# Mutation review of an antibody Fv against a DUF493 domain-containing protein

The target, a DUF493 domain-containing protein from Deferribacterales: MEYPARFTYKMMGDDTESFRDSVNAVFVMKEVLETQERKSSSGKYVSISVTVDVEDYRELRSIYEMISQIEGLKYHL

The starting antibody Fv: VH: EVKLEESGGGLVQPGGSMKLSCAASGFTVGNYFMDWVRQSPEKGLEWVAEIEPKAIGSAIHYAESVKGRFTVSRDDSKSSVYLQMNSLRAEDTGIYYCSGRLYSYWGQGTLVTVSA VL: QVVLTQSPGIMSASPGEKVTITCSASSSVELLYWFQQKPGTSPKLWIYSGSNLASGVPARFRGSGSGTSYSLTISRMEAEDAATYYCQQTDTIPFTFGGGTKLEIK

Computed backbone of the complex, before any changes:
Amino acid sequence: MEYPARFTYKMMGDDTESFRDSVNAVFVMKEVLETQERKSSSGKYVSISVTVDVEDYRELRSIYEMISQIEGLKYHL
Amino acid sequence: EVKLEESGGGLVQPGGSMKLSCAASGFTVGNYFMDWVRQSPEKGLEWVAEIEPKAIGSAIHYAESVKGRFTVSRDDSKSSVYLQMNSLRAEDTGIYYCSGRLYSYWGQGTLVTVSA
Amino acid sequence: QVVLTQSPGIMSASPGEKVTITCSASSSVELLYWFQQKPGTSPKLWIYSGSNLASGVPARFRGSGSGTSYSLTISRMEAEDAATYYCQQTDTIPFTFGGGTKLEIK
Repeated sequence: MEYPARFTYKMMGDDTESFRDSVNAVFVMKEVLETQERKSSSGKYVSISVTVDVEDYRELRSIYEMISQIEGLKYHL
Repeated sequence: EVKLEESGGGLVQPGGSMKLSCAASGFTVGNYFMDWVRQSPEKGLEWVAEIEPKAIGSAIHYAESVKGRFTVSRDDSKSSVYLQMNSLRAEDTGIYYCSGRLYSYWGQGTLVTVSA
Repeated sequence: QVVLTQSPGIMSASPGEKVTITCSASSSVELLYWFQQKPGTSPKLWIYSGSNLASGVPARFRGSGSGTSYSLTISRMEAEDAATYYCQQTDTIPFTFGGGTKLEIK
């Protein structure tokens, strides 16, 4: 992947405010270009997509680090 | 509940080949960074290789000491990551760990012994 | 490649004692991990990005530092904290580990 890059992180977790707050905290220091939410067909889960510009591989990797520690995360799409 | 389990270790002669497997349950390996890390009494922990999630291109990176001799592959249909090791040397001896999701999960390790 | 030097190599601490172990890098790094390993078990992620505790890690642990100097601190040593601790950098390929610090309980 070439850098800088516009990248969309996709996270699936419980449809709760706690999960949404955890996702928002990952990106608090970034300019968020786009956010999308989709609820699962069962209504139990939410998929949150966040689009940001990343400057290099180290930054992209550091955001993945924070995502990997989110409580309530079910899948990383 | 996520579980990683390595297999395929054993005794091998210098110059030989061996393939390690890492079977994952509870997640899709293609969605995460997956790493091979080895450990020996003489060198401690040593990073071996990493394969990227599909989302960023699945590129594979190797430690210089194994580049050209070791190959990582991934098979999502079997929820597995592999380490093909060729031209083995005594200094490749150690416990080989599979680690996933940026070191959040570790298998139990599999012992590789390279000895005449 | 970035060389990580841990200090001390081995130490003992009494229960309740403050423990500090260090990791020096040969060049500046931002992505520094700490791992805890007990005999016969695989390593566990303990601290990521220098200061963030991994899930399930007791609050008595603290990661600090930046650049070329990082520390893991235990505010009050407990018997279960006896283990070997490793630092790792993931700023620059190849990713490298420190040599480890073996922490024993007195």

The site centred on a helical stretch of the target, from Tyr57 to Gln69, with Phe7 and His76 on nearby strands. It combined charged side chains (Arg58, Arg61, Glu65) with a hydrophobic patch (Phe7, Leu60, Tyr64). Antibody residues are numbered sequentially along each chain.

All structures and binding effects here were computed, and would need testing at the bench. Each step was made on the incumbent, the best design up to that point, and compared with it.

## 1. Light-chain position 30

Mutating glutamate 30 to proline in CDR-L1 left the modelled interaction about the same. A salt bridge with target Arg58 became simple packing, and light-chain Leu31 and Asp91 lost contact with that arginine. Heavy-chain Tyr32 gained a hydrogen bond to the target's His76 backbone, perhaps compensating. The incumbent stayed.

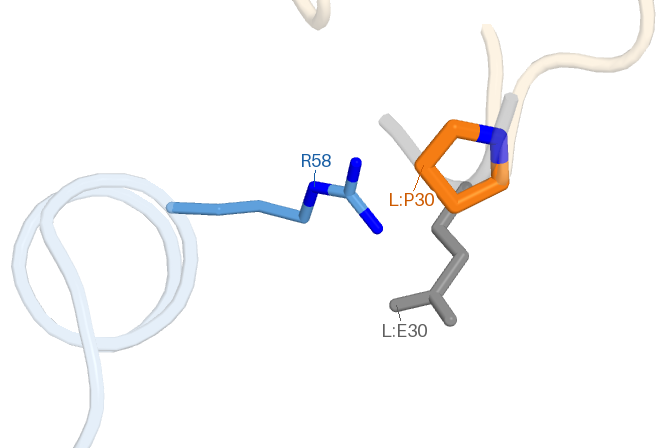
Light-chain glutamate 30 to proline beside target Arg58, with the old side chain gray, the new one orange and target residues blue. Only one of the repeated predictions is pictured each time, with dashes for its possible hydrogen bonds; the text counts only contacts that most of the models share.

## 2. Light-chain position 31

Changing leucine 31 to glutamine, also in CDR-L1, had little predicted effect and was not kept. Leucine had rested against target Arg58, Arg61 and Ser62, whereas the polar glutamine retained only Ser62. Its packing against the arginines was apparently dispensable.

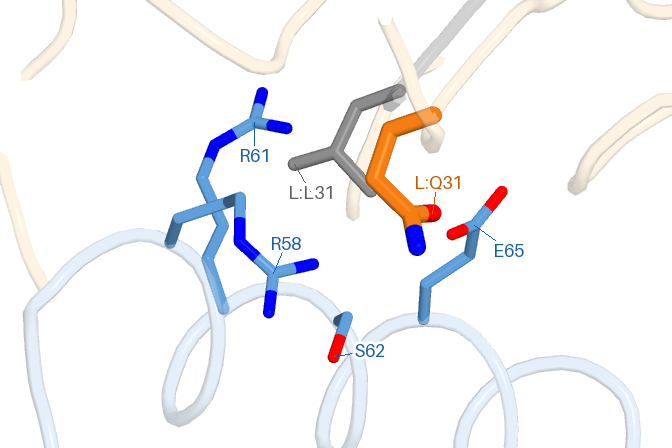
Light-chain leucine 31 to glutamine, with target Arg58, Arg61, Ser62 and Glu65.

## 3. Light-chain position 95

With phenylalanine 95 to leucine in CDR-L3, predicted binding held level. The ring had lain against target Arg61; leucine instead met Tyr57, as did light-chain Ile93. Heavy-chain Ser104 lost its hydrogen bond to target Gln69, and heavy-chain Arg101 its packing with Ser68. Gains and losses may have cancelled, and phenylalanine remained.

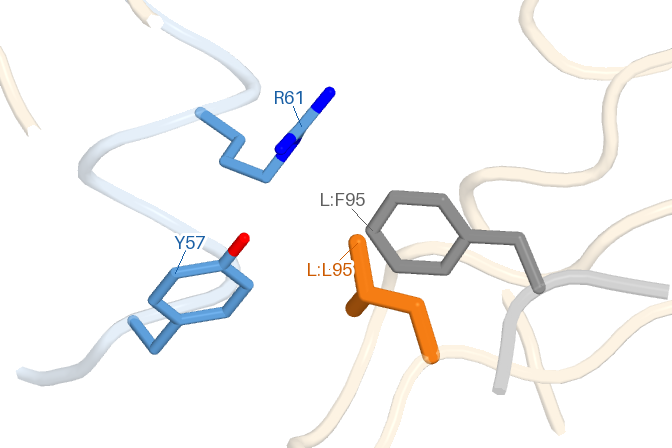
Light-chain phenylalanine 95 to leucine, with target Tyr57 and Arg61.

## 4. Heavy-chain position 101

The CDR-H3 mutation of arginine 101 to lysine made no clear difference to the modelled interaction. Lysine preserved the positive charge and the contact with target Ser68, but not the hydrogen bond to its backbone. Heavy-chain His61 and light-chain Ile93 picked up target Tyr57. The incumbent stood.

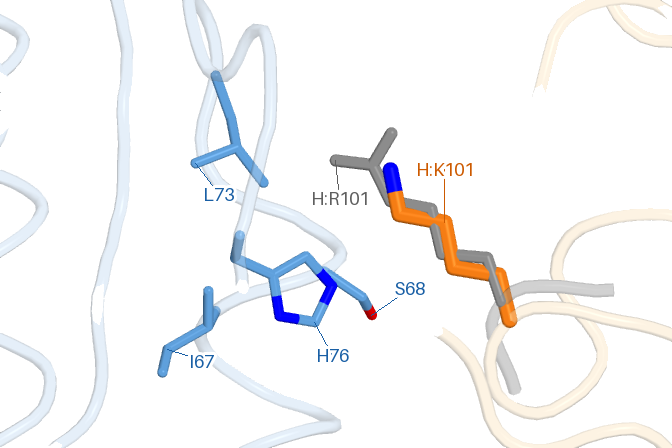
Heavy-chain arginine 101 to lysine, with target Ile67, Ser68, Leu73 and His76.

## 5. Heavy-chain position 102

Leucine 102 to lysine in CDR-H3 was predicted to weaken binding and was dropped. Leucine had sat against target Tyr64 and Glu65. Lysine kept Glu65, lost Tyr64 and brought a positive charge close to Arg61. Repulsion probably outweighed a new hydrogen bond from heavy-chain Glu52 to target Tyr57.

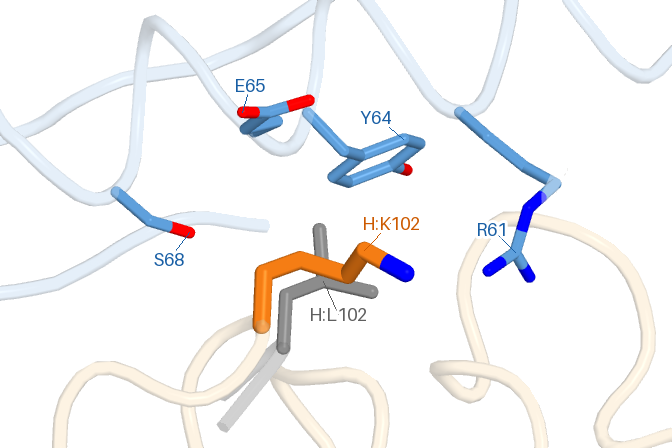
Heavy-chain leucine 102 to lysine, with target Arg61, Tyr64, Glu65 and Ser68.

## 6. Heavy-chain position 55 and light-chain position 95

When heavy-chain alanine 55 to phenylalanine (CDR-H2) was combined with light-chain phenylalanine 95 to isoleucine, the modelled interaction got weaker. Alanine had only grazed the target, while the new ring reached its Tyr9 and Tyr64. Isoleucine gave up the packing with target Arg61. Heavy-chain Arg101 and Ser104 lost their hydrogen bonds to target Ser68 and Gln69, although light-chain Tyr48 gained one to Gln69. Neither mutation could be blamed alone, and both were discarded.

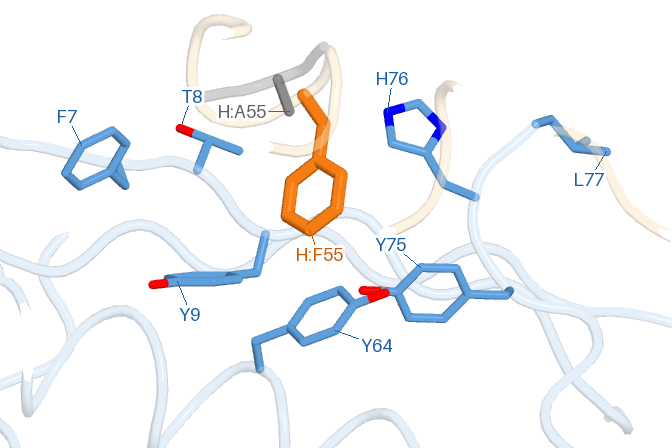
Heavy-chain alanine 55 to phenylalanine, with target residues including Phe7, Tyr9, Tyr64 and Leu77.

## 7. Light-chain position 48

Tyrosine 48 to phenylalanine, in the framework, left predicted binding essentially unchanged and was not adopted. The ring still lay against target Gln69 and now also touched Glu65, suggesting that the hydroxyl contributed little.

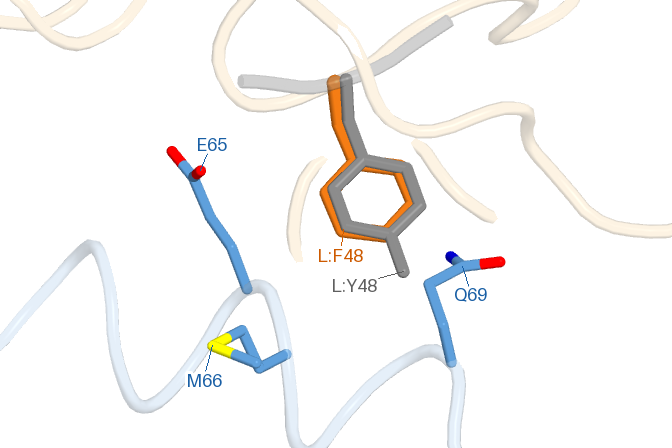
Light-chain tyrosine 48 to phenylalanine, with target Glu65, Met66 and Gln69.

## 8. Heavy-chain positions 33 and 56

Together, phenylalanine 33 to methionine (CDR-H1) and isoleucine 56 to valine (CDR-H2) were predicted to weaken binding greatly. Phenylalanine had contacted target Tyr64, and isoleucine had covered Phe7, Leu60 and Tyr64. The mutant could not be placed reliably on the target, so its contacts were unknown. Both mutations altered the cover over the hydrophobic patch, but this step could not separate their effects. Neither was carried forward from it.

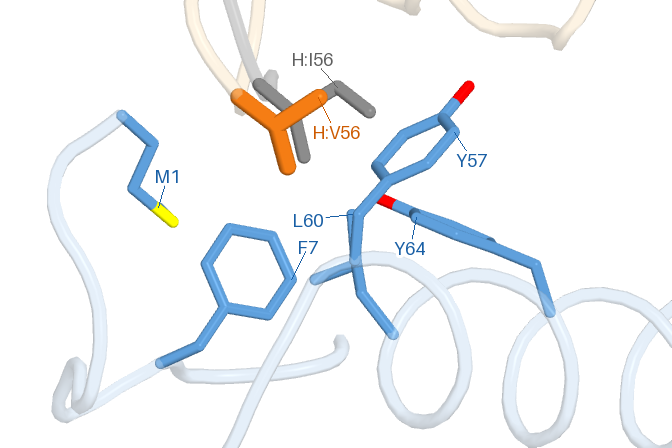
Heavy-chain isoleucine 56 to valine, with target Met1, Phe7, Tyr57, Leu60 and Tyr64.

## 9. Heavy-chain position 31

Predicted binding hardly moved on mutating asparagine 31 to lysine in CDR-H1. Asparagine had skimmed target His76, and lysine only brushed His76 and Leu77, so the added charge seemed to find no partner. Asparagine stayed.

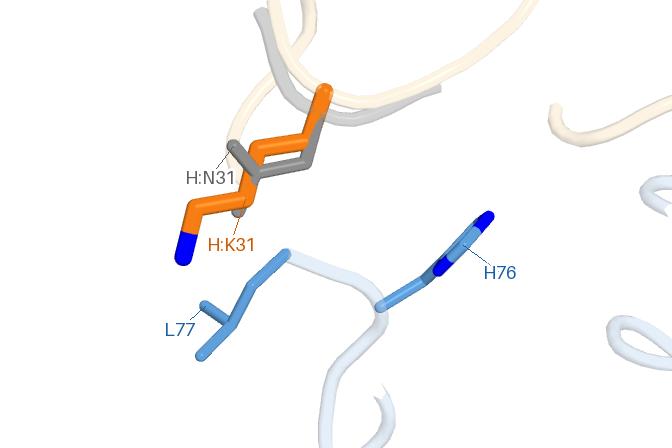
Heavy-chain asparagine 31 to lysine, with target His76 and Leu77.

## 10. Light-chain position 31

Leucine 31 to arginine neither strengthened nor weakened the modelled interaction appreciably, and was set aside. Arginine kept contact with target Arg61 and Ser62, lost Arg58 and placed a like charge near Arg61. The contacts did not explain why that charge was tolerated here but apparently not at heavy-chain position 102.

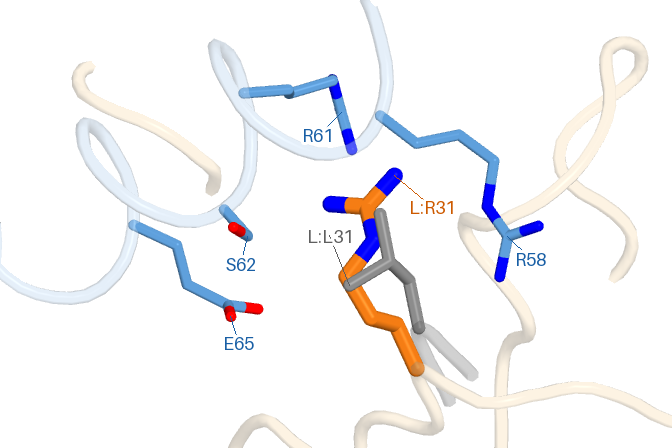
Light-chain leucine 31 to arginine, with target Arg58, Arg61, Ser62 and Glu65.

## 11. Heavy-chain positions 32 and 101

Pairing tyrosine 32 to leucine (CDR-H1) with arginine 101 to threonine (CDR-H3) was predicted to strengthen binding, and the pair became the incumbent. Leucine preserved tyrosine's contact with target His76. Threonine lost arginine's hydrogen bond to the Ser68 backbone but nestled against both Ser68 and His76. New hydrogen bonds joined heavy-chain Glu52 to target Tyr57, and the light-chain Ser55 backbone to target Gln69. Smaller side chains may have let the antibody settle more closely, though neither mutation was tested alone.

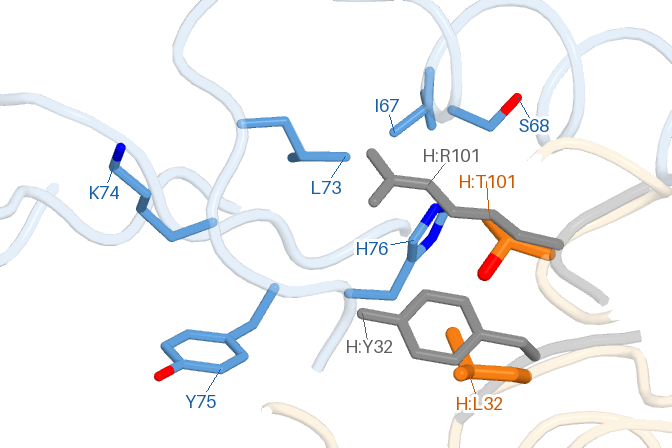
Heavy-chain tyrosine 32 to leucine and arginine 101 to threonine, with target residues including Ser68 and His76.

## 12. Heavy-chain position 56

With isoleucine 56 to valine on its own, the modelled interaction got stronger, giving a new incumbent. Isoleucine had by now been touching target Met1, Phe7 and Leu60; the shorter valine kept these and added Tyr64. Heavy-chain Phe33 reached target Leu60 and heavy-chain His61 reached Tyr57, although heavy-chain Glu52 lost its hydrogen bond to Tyr57. Valine seemed to fit the patch better. This cast suspicion on methionine 33 in step 8, though the background had since changed.

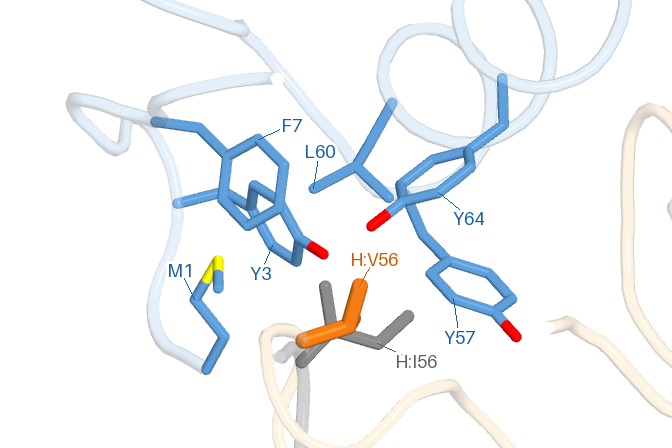
Heavy-chain isoleucine 56 to valine, with target Met1, Tyr3, Phe7, Tyr57, Leu60 and Tyr64.

## 13. Heavy-chain position 56

Valine 56 to threonine produced no clear change in predicted binding, so valine stayed. Threonine, similar in shape but polar, still met target Phe7, Leu60 and Tyr64 while losing Met1. Heavy-chain Phe33 and Asn31 slipped off target Leu60 and His76, respectively. A small branched shape appeared to matter more than strict hydrophobicity.

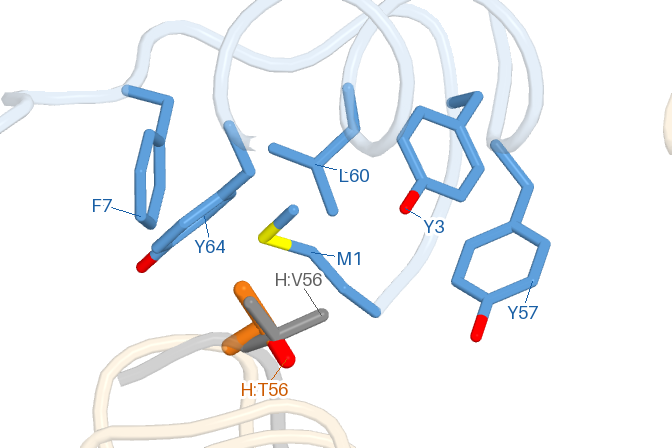
Heavy-chain valine 56 to threonine, with target Met1, Tyr3, Phe7, Tyr57, Leu60 and Tyr64.

## 14. Heavy-chain position 102

Leucine 102 to valine made the modelled interaction much stronger and was carried forward. Leucine had leaned on target Arg61, Tyr64 and Glu65. Valine's side chain kept only Arg61, but its backbone hydrogen-bonded to Glu65. In the heavy chain, Asp35 gained a salt bridge with target Arg61, Glu50 packed against that arginine, and the Thr101 backbone bonded to target Ser68. Light-chain Tyr33 and Thr90 lost hydrogen bonds to target Glu65 and Arg61, respectively. A compact, uncharged residue probably left room for Arg61 and let CDR-H3 approach the helix, consistent with the long, positive lysine's poorer showing.

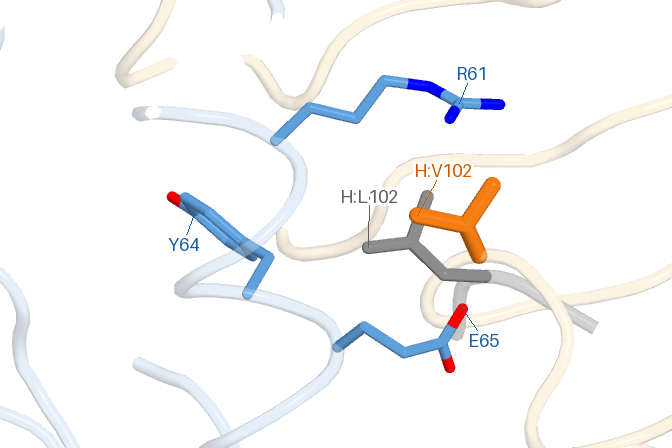
Heavy-chain leucine 102 to valine, with target Arg61, Tyr64 and Glu65.

## 15. Heavy-chain position 104

Mutating serine 104 to valine in CDR-H3 was predicted to weaken binding, and serine was retained. It had hydrogen-bonded to target Glu65, Ser68 and Gln69, whereas valine, lacking a hydroxyl, made only glancing contact with Ser68 and Gln69. Backbone bonds to target Glu65 from heavy-chain positions 102 to 104 also disappeared, suggesting that serine supported the loop's whole polar network.

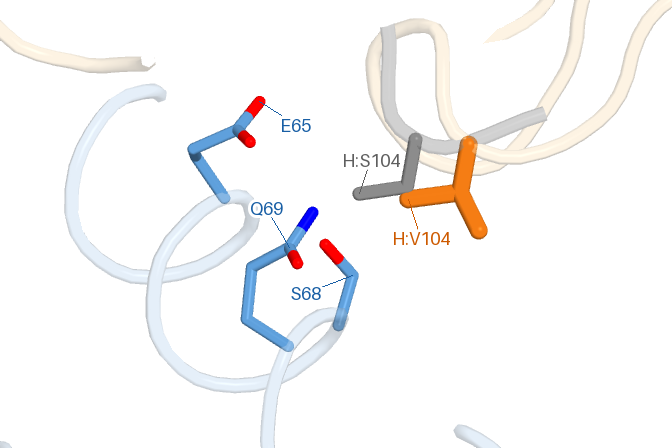
Heavy-chain serine 104 to valine, with target Glu65, Ser68 and Gln69.

## 16. Light-chain position 91

After aspartate 91 to leucine in CDR-L3, the modelled interaction was much as before, and the incumbent stood. Leucine kept the packing with target Arg58 but gave up the salt bridge, and light-chain Leu31 lost target Ser62. As in step 1, a single charge pair with Arg58 seemed expendable.

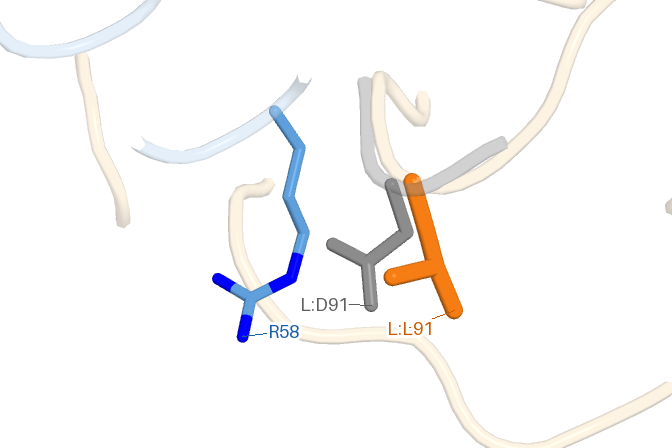
Light-chain aspartate 91 to leucine, with target Arg58.

## The resulting design and the target's preferences

The best design came from step 14: VH: EVKLEESGGGLVQPGGSMKLSCAASGFTVGNLFMDWVRQSPEKGLEWVAEIEPKAVGSAIHYAESVKGRFTVSRDDSKSSVYLQMNSLRAEDTGIYYCSGTVYSYWGQGTLVTVSA VL: QVVLTQSPGIMSASPGEKVTITCSASSSVELLYWFQQKPGTSPKLWIYSGSNLASGVPARFRGSGSGTSYSLTISRMEAEDAATYYCQQTDTIPFTFGGGTKLEIK

It carried heavy-chain Leu32, Val56, Thr101 and Val102, with the light chain unchanged. Its interface was modelled confidently, and it was predicted to bind far more strongly than the start.

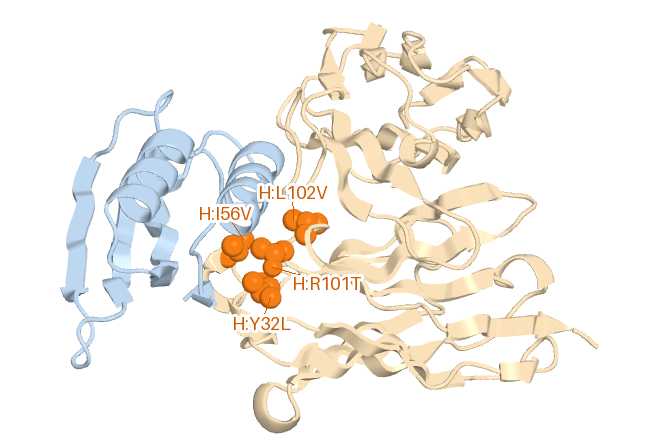
The whole final complex, with the target pale blue, the antibody pale orange and side chains differing from the start as orange spheres.

The predictions favored a compact CDR-H3 against the target helix. In the heavy chain, that meant valine at 102, serine at 104 to hydrogen-bond with target Glu65, Ser68 and Gln69, and acidic Asp35 and Glu50 to pair with target Arg61. Heavy-chain Leu32 and Thr101 were favored as a pair beside target His76. The target's hydrophobic patch suited a small branched residue at heavy-chain 56, with aromatic Phe33 probably worth preserving alongside it.

Light-chain positions 30, 31, 48, 91 and 95 tolerated the single mutations tried, without predicted gain. The models argued against lysine at heavy-chain 102, valine in place of the polar serine at heavy-chain 104, and the combinations in steps 6 and 8.